# Reading an antibody interface on a rhodanese domain-containing protein

The target is a rhodanese domain-containing protein from Campylobacterota: MKKIIFIMMIGVSLMAQFKTISTSDVEQIVKDGKIAIIDIRRADEFKQYGTIKGSHKLTFFDSKGAYDIQKWMAKFTKIVKTKDTPFVLVCAHANRTKAVGRFLNENGYTNVQELDGGINYGWIDKGKKTVK

The starting binder is an antibody Fv: VH: DVQLQESGPSLVKPSQTLSLTCSVTGDSREFDFLSWIRKFPGNRLEYMGYVDSDGGTSYNPSLKSRISITRDTSKNQYYLDLNSVTTEDTATYYCANLFLEYWGQGTLVTVSA VL: DIVLTQSPATLSVTPGNSVSLSCRASQSVYNALHWYQQKSHESPRLLIKFIKKLESGIPSRFSGSGSGTDFTLSINSVETEDFGMYFCQQSVTSNPTFGGGTKLEIK

Predicted structure:
């Protein structure tokens, strides 16, 4: 199909704005322990469903849907120290991480990744364990 | 390529509910969040709020008692309801993605007796 | 709310001359300051995001600068298609706000 909305990303995939990675890719990242996993869900979601082992809990959208980019970035840059440092974003269904990931990629972060389907579809529904 | 199109009545009477639809066609990946914005006569723009793919919302505090933004995921359609309108709600209404990079063409709604 | 004050309200220019449009924020907006053009009968068009990042398809005669609370949109050698309204917009929080606009018109 010729008229795909992400024409720049599709037409020049080597310059993709961010990547969607698989459950098995994230399992390997957890085993290796070298790439930060950043869970941007709300605190109630962390409490109810747990997190992927080793995840940094860094809520972007609060319980009222509010965000503050400046405050969020001040915490994010303590975890992801350079714009070339790889990291993986996680949310419930990969909707919030698409928005935040594109924002980060447009602000010079070159190794932005997200879990396909988020933690609910891409982890919990596939029988993978979480920690509380 | 993505297309956003607002639809609904062009004329609404005071005290009624203004109801608009935003239809998203093409690759909808940028529209897991959908925002509504309006432009008043005199060129003032006002952000109204958004809905996300999970049905979560954030509303402009000045509208929070009157506004509802909802979605139908199966139809790629998003809805704005603004209750108890007055002539001061006359504006061109736009839908857009969360960070306002892609806008619909806009629909003028006149509130008049 | 974060108030964005644009000046001047109207700017008259002869095509070929350069102009600068000002946007001042009531508090710091980080880098989340964006510029839109709106011509008559059109939807707003994003020109520049994050202070200075030019959107794809926007002519290089447009540029943005500033930091903190003071921001500028510059148009080098204004062309006839550039006349219209210009708005700044901040998205540092989930309640985005717009400036009151600058009308760029032919002198």
């Amino acid at each position: 199909m010729k008229k795909i909305i992400f024409i720049m990303m599709i037409g020049v995939s080597l310059m993709a704005q961010f990547k969607t990675i698989s459950t098995s890719d994230v399992e390997q990242i957890v085993k290796d322990g070298k790439i930060a996993i950043i869970d941007i869900r709300r605190a109630d979601e962390f409490k109810q469903y747990g997190t992927i082992k080793g995840s940094h809990k860094l809520t972007f959208f609060d319980s009222k849907g509010a965000y503050d980019i400046q405050k969020w970035m001040a915490k994010f840059t303590k975890i992801v120290k350079t714009k070339d440092t790889p990291f993986v974003l996680v949310c419930a269904h990969a909707n919030r991480t698409k928005a935040v990931g594109r924002f980060l990629n447009e602000n010079g972060y070159t190794n932005v990744q997200e879990l396909d389907g988020g933690i609910n579809y891409g982890w919990i529904d596939k029988g993978k364990k979480t920690v509380k | 390529d993505v297309q956003l199109q607002e639809s609904g009545p062009s004329l609404v009477k005071p005290s009624q509910t203004l109801s608009l639809t935003c239809s998203v066609t093409g690759d909808s990946r940028e529209f897991d969040f959908l925002s509504w914005i309006r432009k008043f006569p005199g060129n003032r723009l006002e952000y109204m709020g958004y809905v996300d793919s999970d049905g979560g919302t954030s509303y402009n505090p000045s509208l929070k008692s009157r506004i509802s933004i909802t979605r139908d995921t199966s139809k790629n359609q998003y809805y704005l309801d603004l209750n108890s309108v007055t002539t001061e709600d006359t504006a061109t209404y736009y839908c857009a993605n969360l960070f306002l990079e892609y806008w619909g063409q806009g629909t003028l709604v006149t509130v008049s007796a | 709310d974060i108030v964005l004050t644009q000046s001047p309200a109207t700017l008259s220019v002869t095509p070929g001359n350069s102009v600068s449009l000002s946007c001042r924020a009531s508090q710091s907006v980080y880098n989340a300051l964006h510029w839109y053009q709106q011509k008559s009968h059109e939807s707003p068009r994003l020109l520049i995001k994050f202070i200075k990042k030019l959107e794809s398809g926007i002519p290089s005669r447009f540029s943005g600068s500033g930091s903190g609370t003071d921001f500028t949109l510059s148009i080098n050698s204004v062309e006839t298609e550039d006349f219209g309204m210009y708005f700044c917009q901040q998205s540092v929080t989930s309640n985005p706000t717009f400036g009151g606009g600058t009308k760029l018109e032919i002198k």

The site combines target loops, including Phe61, Gly65 to Asp68 and His93, with helical stretches from Ile69 to Met73 and Asn95 to Asn107. Numbering runs sequentially along each chain and follows no antibody scheme. All structures and binding outcomes here are computed, not measured. Each design is made from, and compared with, the best so far, called the working design.

## The CDR loops across the site

Could heavy-chain E30S + L98P, with light-chain K53R + S94G, cost the binder some of its grip? Yes, the predicted grip loosens greatly.

In the starting design, heavy-chain Glu30 forms a salt bridge with target Arg102, heavy-chain Leu98 rests against target Phe61, and light-chain Ser94 hydrogen-bonds to target Tyr67. Light-chain Lys53 only grazes target Glu106. The edited binder cannot be placed reliably, and no single edit can be blamed.

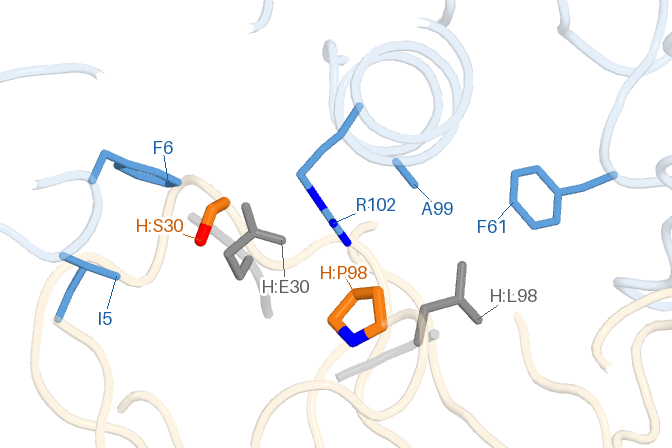
Heavy-chain E30S + L98P, laid onto the earlier pose near target Phe6, Phe61 and Arg102, with old side chains gray, new ones orange and target residues blue. Here and below, any dashes link polar atoms that lie close in one sampled model; the discussion ignores those that don't recur across predictions.

Does the antibody bind better with light-chain A32N? No, it is predicted to bind far worse.

The alanine has no steady target contact. Asparagine reaches target Phe103, but the pose shifts and light-chain Tyr30 loses its packing against target Ile69 and Met73. The longer, polar side chain may fit poorly in this setting.

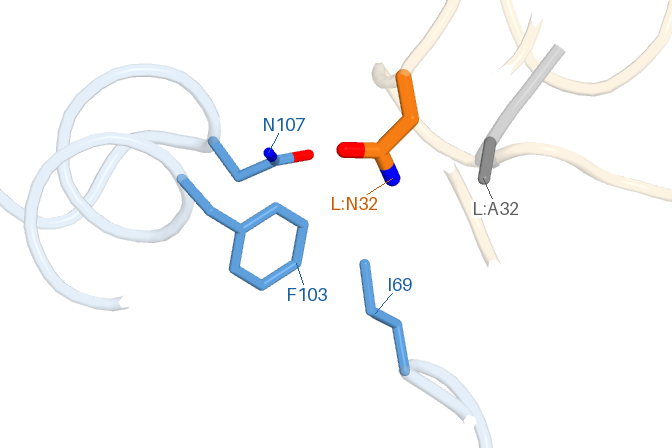
Light-chain A32N with target Ile69, Phe103 and Asn107.

True or false: heavy-chain S58A makes this a weaker binder. False; predicted binding barely shifts, and the edit is not kept.

Serine and alanine both lie against target Gly65, which suggests that the hydroxyl at this CDR-H2 position contributes little.

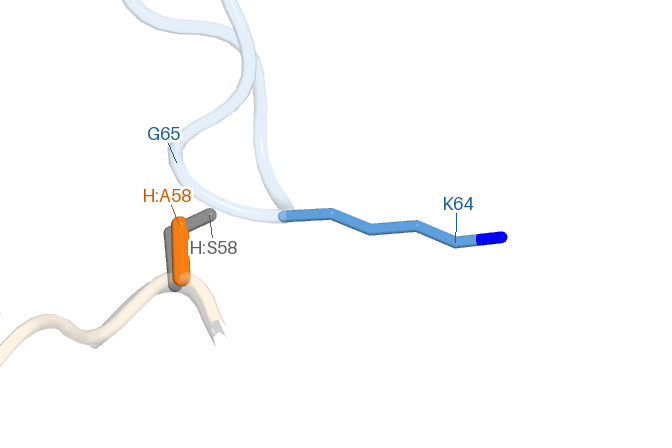
Heavy-chain S58A beside target Lys64 and Gly65.

Any binding penalty from light-chain S94T? Yes, a large predicted penalty.

This CDR-L3 serine nestles against target Ala66 and Tyr67, hydrogen-bonding to the latter's backbone through both its own backbone and its side chain. With threonine, no dependable binding arrangement emerges. The hydroxyl is still present, so the added methyl branch may crowd a close fit.

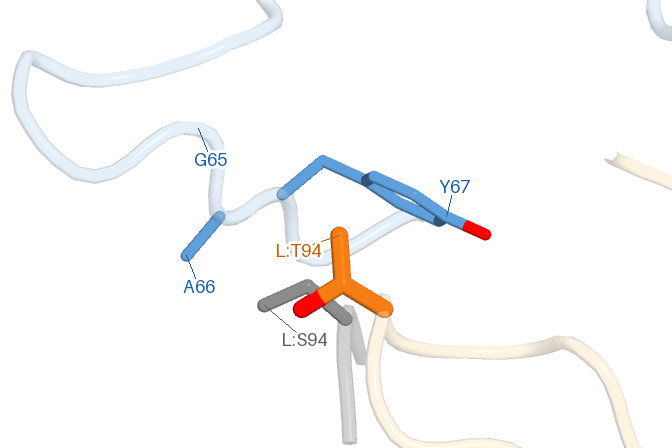
Light-chain S94T with target Gly65, Ala66 and Tyr67.

Could heavy-chain Y50E + E101G, with light-chain S28K + Y30D, loosen the binder's hold? Yes, the modelled hold is far weaker.

Heavy-chain Tyr50 lies against target Phe61 and Gly65, light-chain Tyr30 covers target Ile69, Gln70 and Met73, and heavy-chain Glu101 pairs with target Arg102. Light-chain Ser28 hardly participates. Putting acids against largely nonpolar surfaces is plausibly costly, but the new pose is uncertain and the effects cannot be separated.

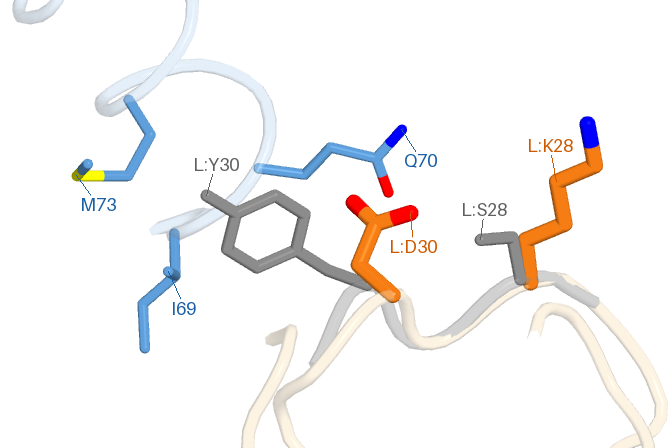
Light-chain S28K + Y30D, laid onto the earlier pose beside target Ile69, Gln70 and Met73.

## Around the target's Phe61 loop

Does heavy-chain L98N improve binding? No, computed binding is much worse.

The CDR-H3 leucine meets the ring of target Phe61, whereas the asparagine design finds no trustworthy pose. Asparagine is similar in size but polar, so the likely problem is burying an amide beside a hydrophobic ring.

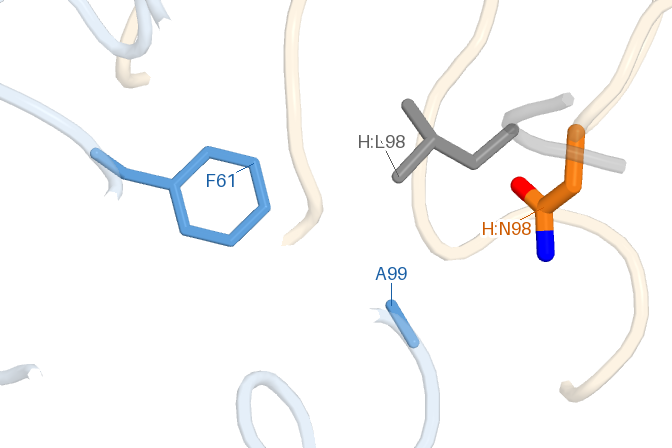
Heavy-chain L98N with target Phe61 and Ala99.

True or false: heavy-chain L98F weakens the binder. False, it becomes a stronger binder in the prediction, and this is now the working design.

Phenylalanine keeps the leucine's contact with target Phe61 and extends to Tyr67 and Ala99. Heavy-chain Phe99 also gains packing against target Arg102, although heavy-chain Tyr50 loses its packing against target Gly65. The larger nonpolar ring appears to fill space that leucine leaves open.

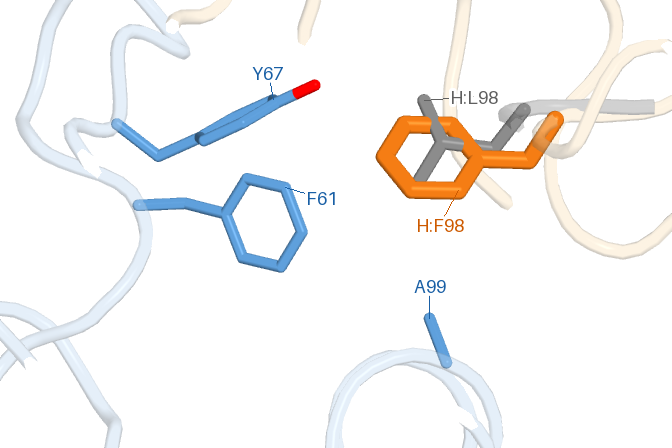
Heavy-chain L98F among target Phe61, Tyr67 and Ala99.

Any penalty from heavy-chain S58F? None; it brings a predicted bonus and is carried forward.

Where serine touches only target Gly65, phenylalanine spans Gly65 and Ala66. Heavy-chain Tyr50 settles back against target Gly65, and heavy-chain Asp54 adds packing with target His93. Small residues leave a loop's backbone accessible, and a flat ring probably covers it better than serine or alanine can.

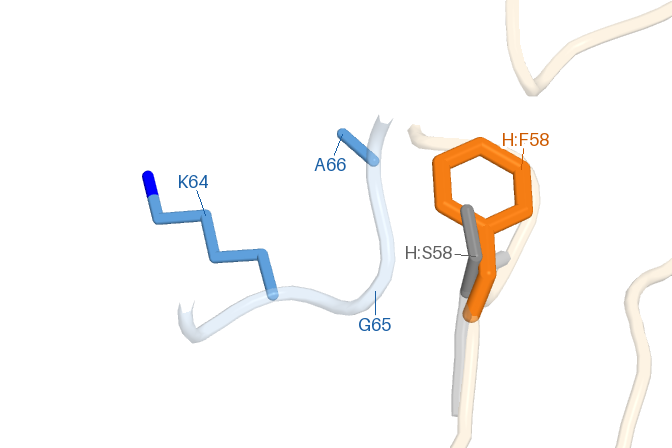
Heavy-chain S58F beside target Lys64, Gly65 and Ala66.

Could heavy-chain D54N + F98Y, with light-chain Y30Q + V92L, cost some grip? Yes, the predicted grip loosens sharply.

These edits alter heavy-chain Asp54, which hydrogen-bonds to target His93 and Asn95, and light-chain Val92, whose backbone bonds to target Ile69. They also remove the ring of light-chain Tyr30 and add a hydroxyl to heavy-chain Phe98. That hydroxyl may suit its nonpolar surroundings poorly, but without a reliable pose the cause stays open.

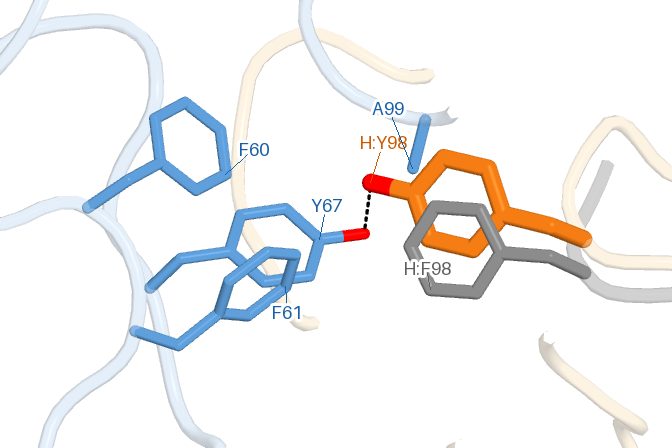
Heavy-chain F98Y with target Phe60, Phe61, Tyr67 and Ala99.

## Target Asn95 and the wider interface

Does the antibody bind better with heavy-chain D32H? No, about the same in the prediction, so the working design stands.

In CDR-H1, the aspartate simply leans on target Asn95. Histidine keeps that contact, adds a hydrogen bond to it and reaches target Lys98. Extra contacts need not pay off, perhaps because polar groups give up bonds to water to make them.

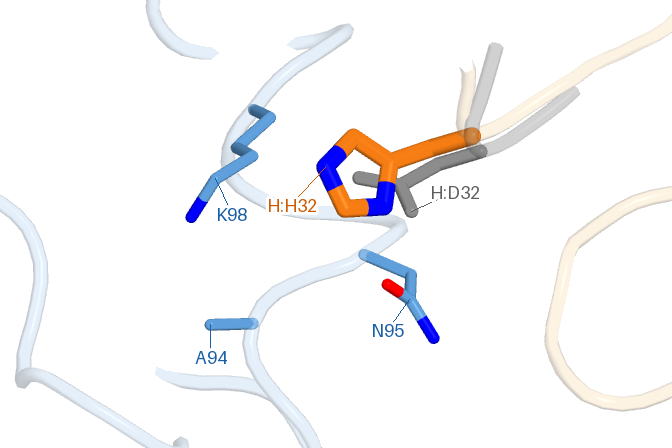
Heavy-chain D32H with target Ala94, Asn95 and Lys98.

True or false: heavy-chain D32H + S53R + G56D, with light-chain P96I, makes a weaker binder. False, predicted binding strengthens, and all four edits enter the working design.

Heavy-chain His32 again engages target Asn95 and Lys98, while heavy-chain Arg53 gives up the serine's hydrogen bond to target Asn95. At previously uninvolved positions, heavy-chain Asp56 forms a salt bridge with target Arg42 and light-chain Ile96 brushes target Tyr67. Elsewhere, heavy-chain Phe33 reaches target Asn95, and the backbone of light-chain Ser91 bonds to target Tyr67. The new charge pair is a plausible contributor, but no design isolates it.

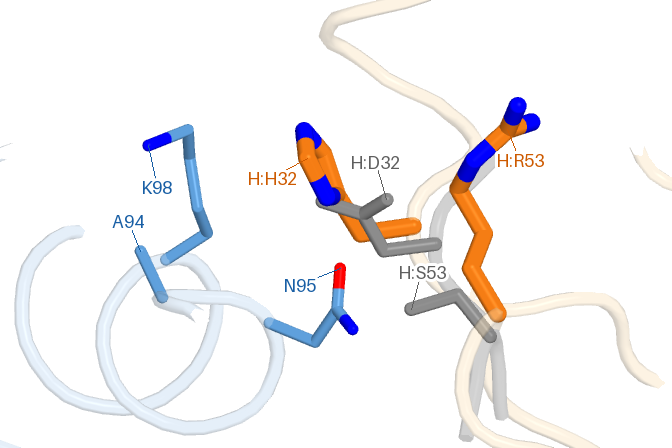
Heavy-chain D32H + S53R near target Ala94, Asn95 and Lys98.

Any binding penalty from light-chain V92L? None is predicted, and no bonus either, so valine stays.

Both residues make a backbone hydrogen bond with target Ile69, an interaction that needs no particular side chain. Leucine also touches target Gln70, to no evident benefit.

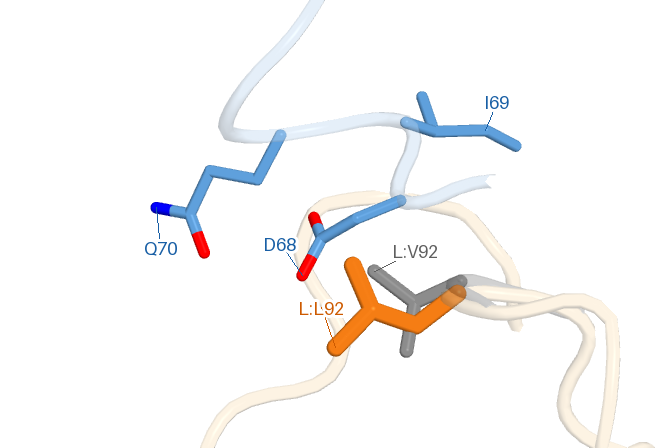
Light-chain V92L beside target Asp68, Ile69 and Gln70.

Could heavy-chain Y50M + D54Y + F99V, with light-chain Y30Q, weaken the hold? Yes, the computed hold is much looser.

Heavy-chain Met50 still meets target Phe61 but loses Gly65, hydrogen bond included. Heavy-chain Tyr54 touches target His93 and Asn95 without the aspartate's hydrogen bonds. Heavy-chain Val99 only skims target Arg102, where phenylalanine covers Ala99, Arg102 and Phe103, and light-chain Gln30 keeps only target Gln70.

Heavy-chain Lys64 also approaches the target's own Lys64, a like charge. A new salt bridge from light-chain Lys53 to target Glu106 apparently cannot offset these combined changes.

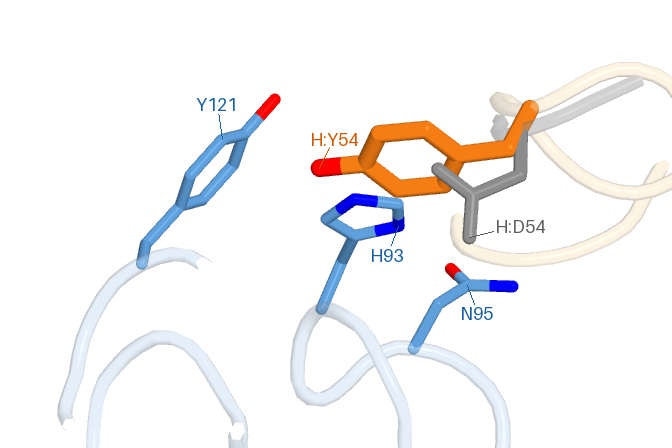
Heavy-chain D54Y with target His93, Asn95 and Tyr121.

## The target's Arg102 helix and the light-chain loops

Does heavy-chain E101D give better binding? No, modelled binding is about the same, and glutamate remains.

Either acid at this CDR-H3 position forms the salt bridge with target Arg102, so charge seems to matter more than length. Added packing between heavy-chain Glu30 and that arginine makes no apparent difference.

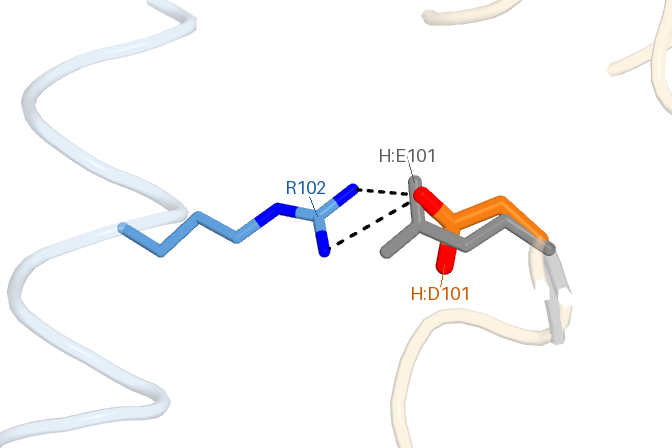
Heavy-chain E101D with target Arg102.

True or false: light-chain S94L weakens the binder. True, it is predicted to be far weaker.

Leucine reaches target Phe61 but forfeits the serine's packing against target Ala66 and Tyr67, along with its hydrogen bonds. Farther away, heavy-chain Glu30 loses its bridge to target Arg102, and packing is lost between heavy-chain Tyr50 and target Gly65 and between light-chain Tyr30 and target Met73. As with threonine, extra bulk probably prevents a close approach to the target backbone.

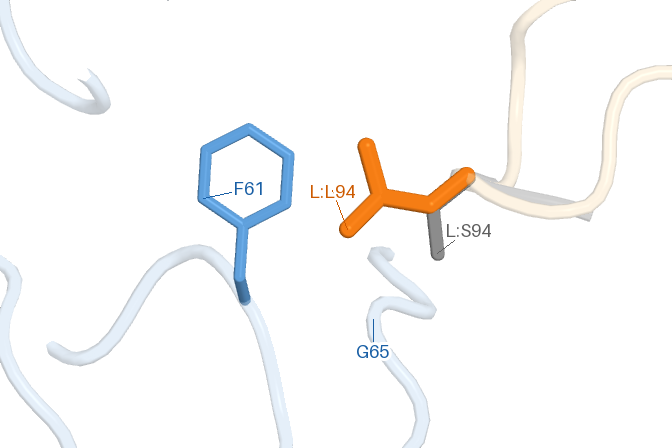
Light-chain S94L near target Phe61 and Gly65, with the old binder laid onto the new pose.

Any penalty from light-chain A32N on the present working design? None in the prediction, nor any bonus, so alanine stays.

Alanine now lightly touches target Ile69, and asparagine grazes both Ile69 and Phe103. Light-chain Tyr30 again loses target Ile69 and Met73, but light-chain Lys53 gains a salt bridge to target Glu106, and the backbone of light-chain Thr93 bonds to target Tyr67. These gains may compensate. An edit that was very costly earlier can be neutral in a different background.

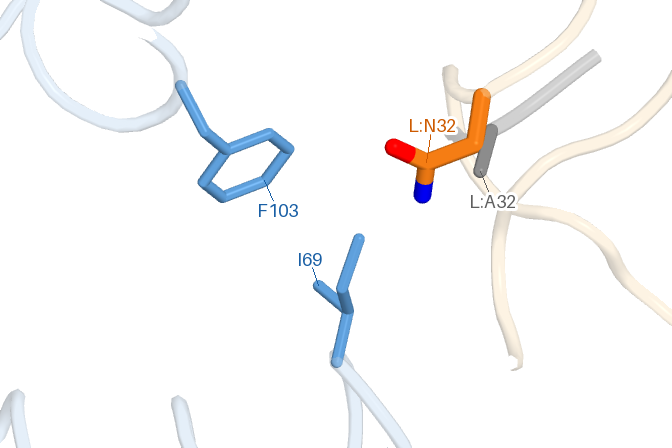
Light-chain A32N beside target Ile69 and Phe103.

Could light-chain N31A cost the binder some grip? No, the expected grip stays as before, and the edit is not adopted.

The CDR-L1 asparagine hydrogen-bonds to target Asn107, which alanine scarcely reaches. Either that bond is worth little, or the salt bridge that appears between light-chain Lys53 and target Glu106 makes up for it.

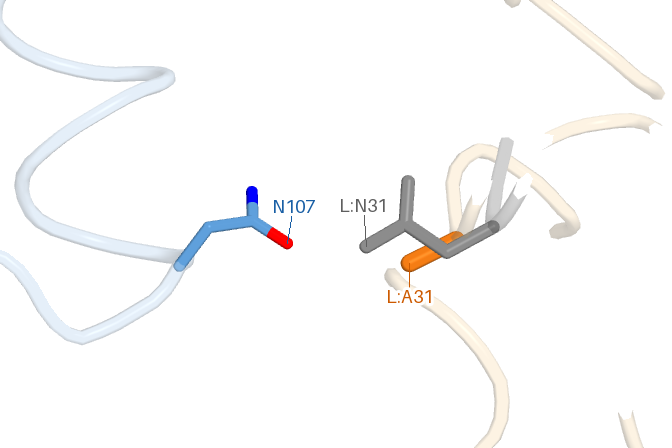
Light-chain N31A with target Asn107.

## The whole interface

The best design carries heavy-chain D32H + S53R + G56D + S58F + L98F and light-chain P96I. It is predicted to bind far better than the start, with a confidently modelled interface.

Its sequence is: VH: DVQLQESGPSLVKPSQTLSLTCSVTGDSREFHFLSWIRKFPGNRLEYMGYVDRDGDTFYNPSLKSRISITRDTSKNQYYLDLNSVTTEDTATYYCANFFLEYWGQGTLVTVSA VL: DIVLTQSPATLSVTPGNSVSLSCRASQSVYNALHWYQQKSHESPRLLIKFIKKLESGIPSRFSGSGSGTDFTLSINSVETEDFGMYFCQQSVTSNITFGGGTKLEIK

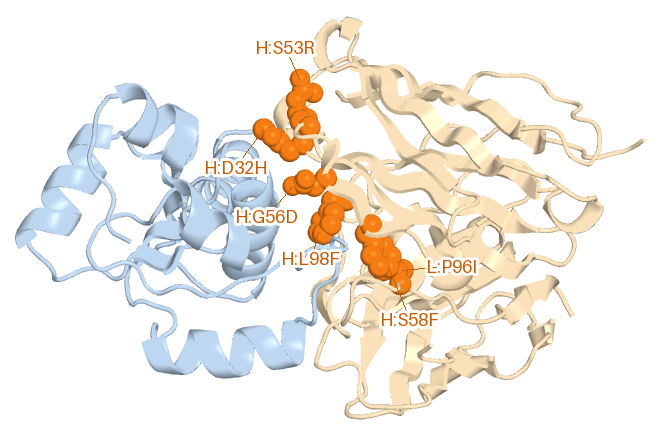
The final complex, with the target pale blue, the binder pale orange and side chains that differ from the start as orange spheres.

The predictions favor phenylalanine at heavy-chain 98, against target Phe61, Tyr67 and Ala99, and at heavy-chain 58, over target Gly65 and Ala66. Each helps as a single edit. They also favor a small serine at light-chain 94, bonded to the backbone of target Tyr67. Heavy-chain Phe33, Tyr50 and Phe99 and light-chain Tyr30 supply further aromatic packing, though none is tested alone.

Around these rings, the favored design sets heavy-chain acids against polar and basic target residues: Asp54 at target His93 and Asn95, Asp56 at target Arg42, and Glu30 and Glu101 at target Arg102. Their individual worth is unresolved. Aspartate is tolerated at heavy-chain 101, as are alanine at light-chain 31 and leucine at light-chain 92.

The predictions disfavor a polar amide at heavy-chain 98, added bulk at light-chain 94, and combinations that strip away interface rings. Asparagine at light-chain 32 is neutral at best and can be very costly.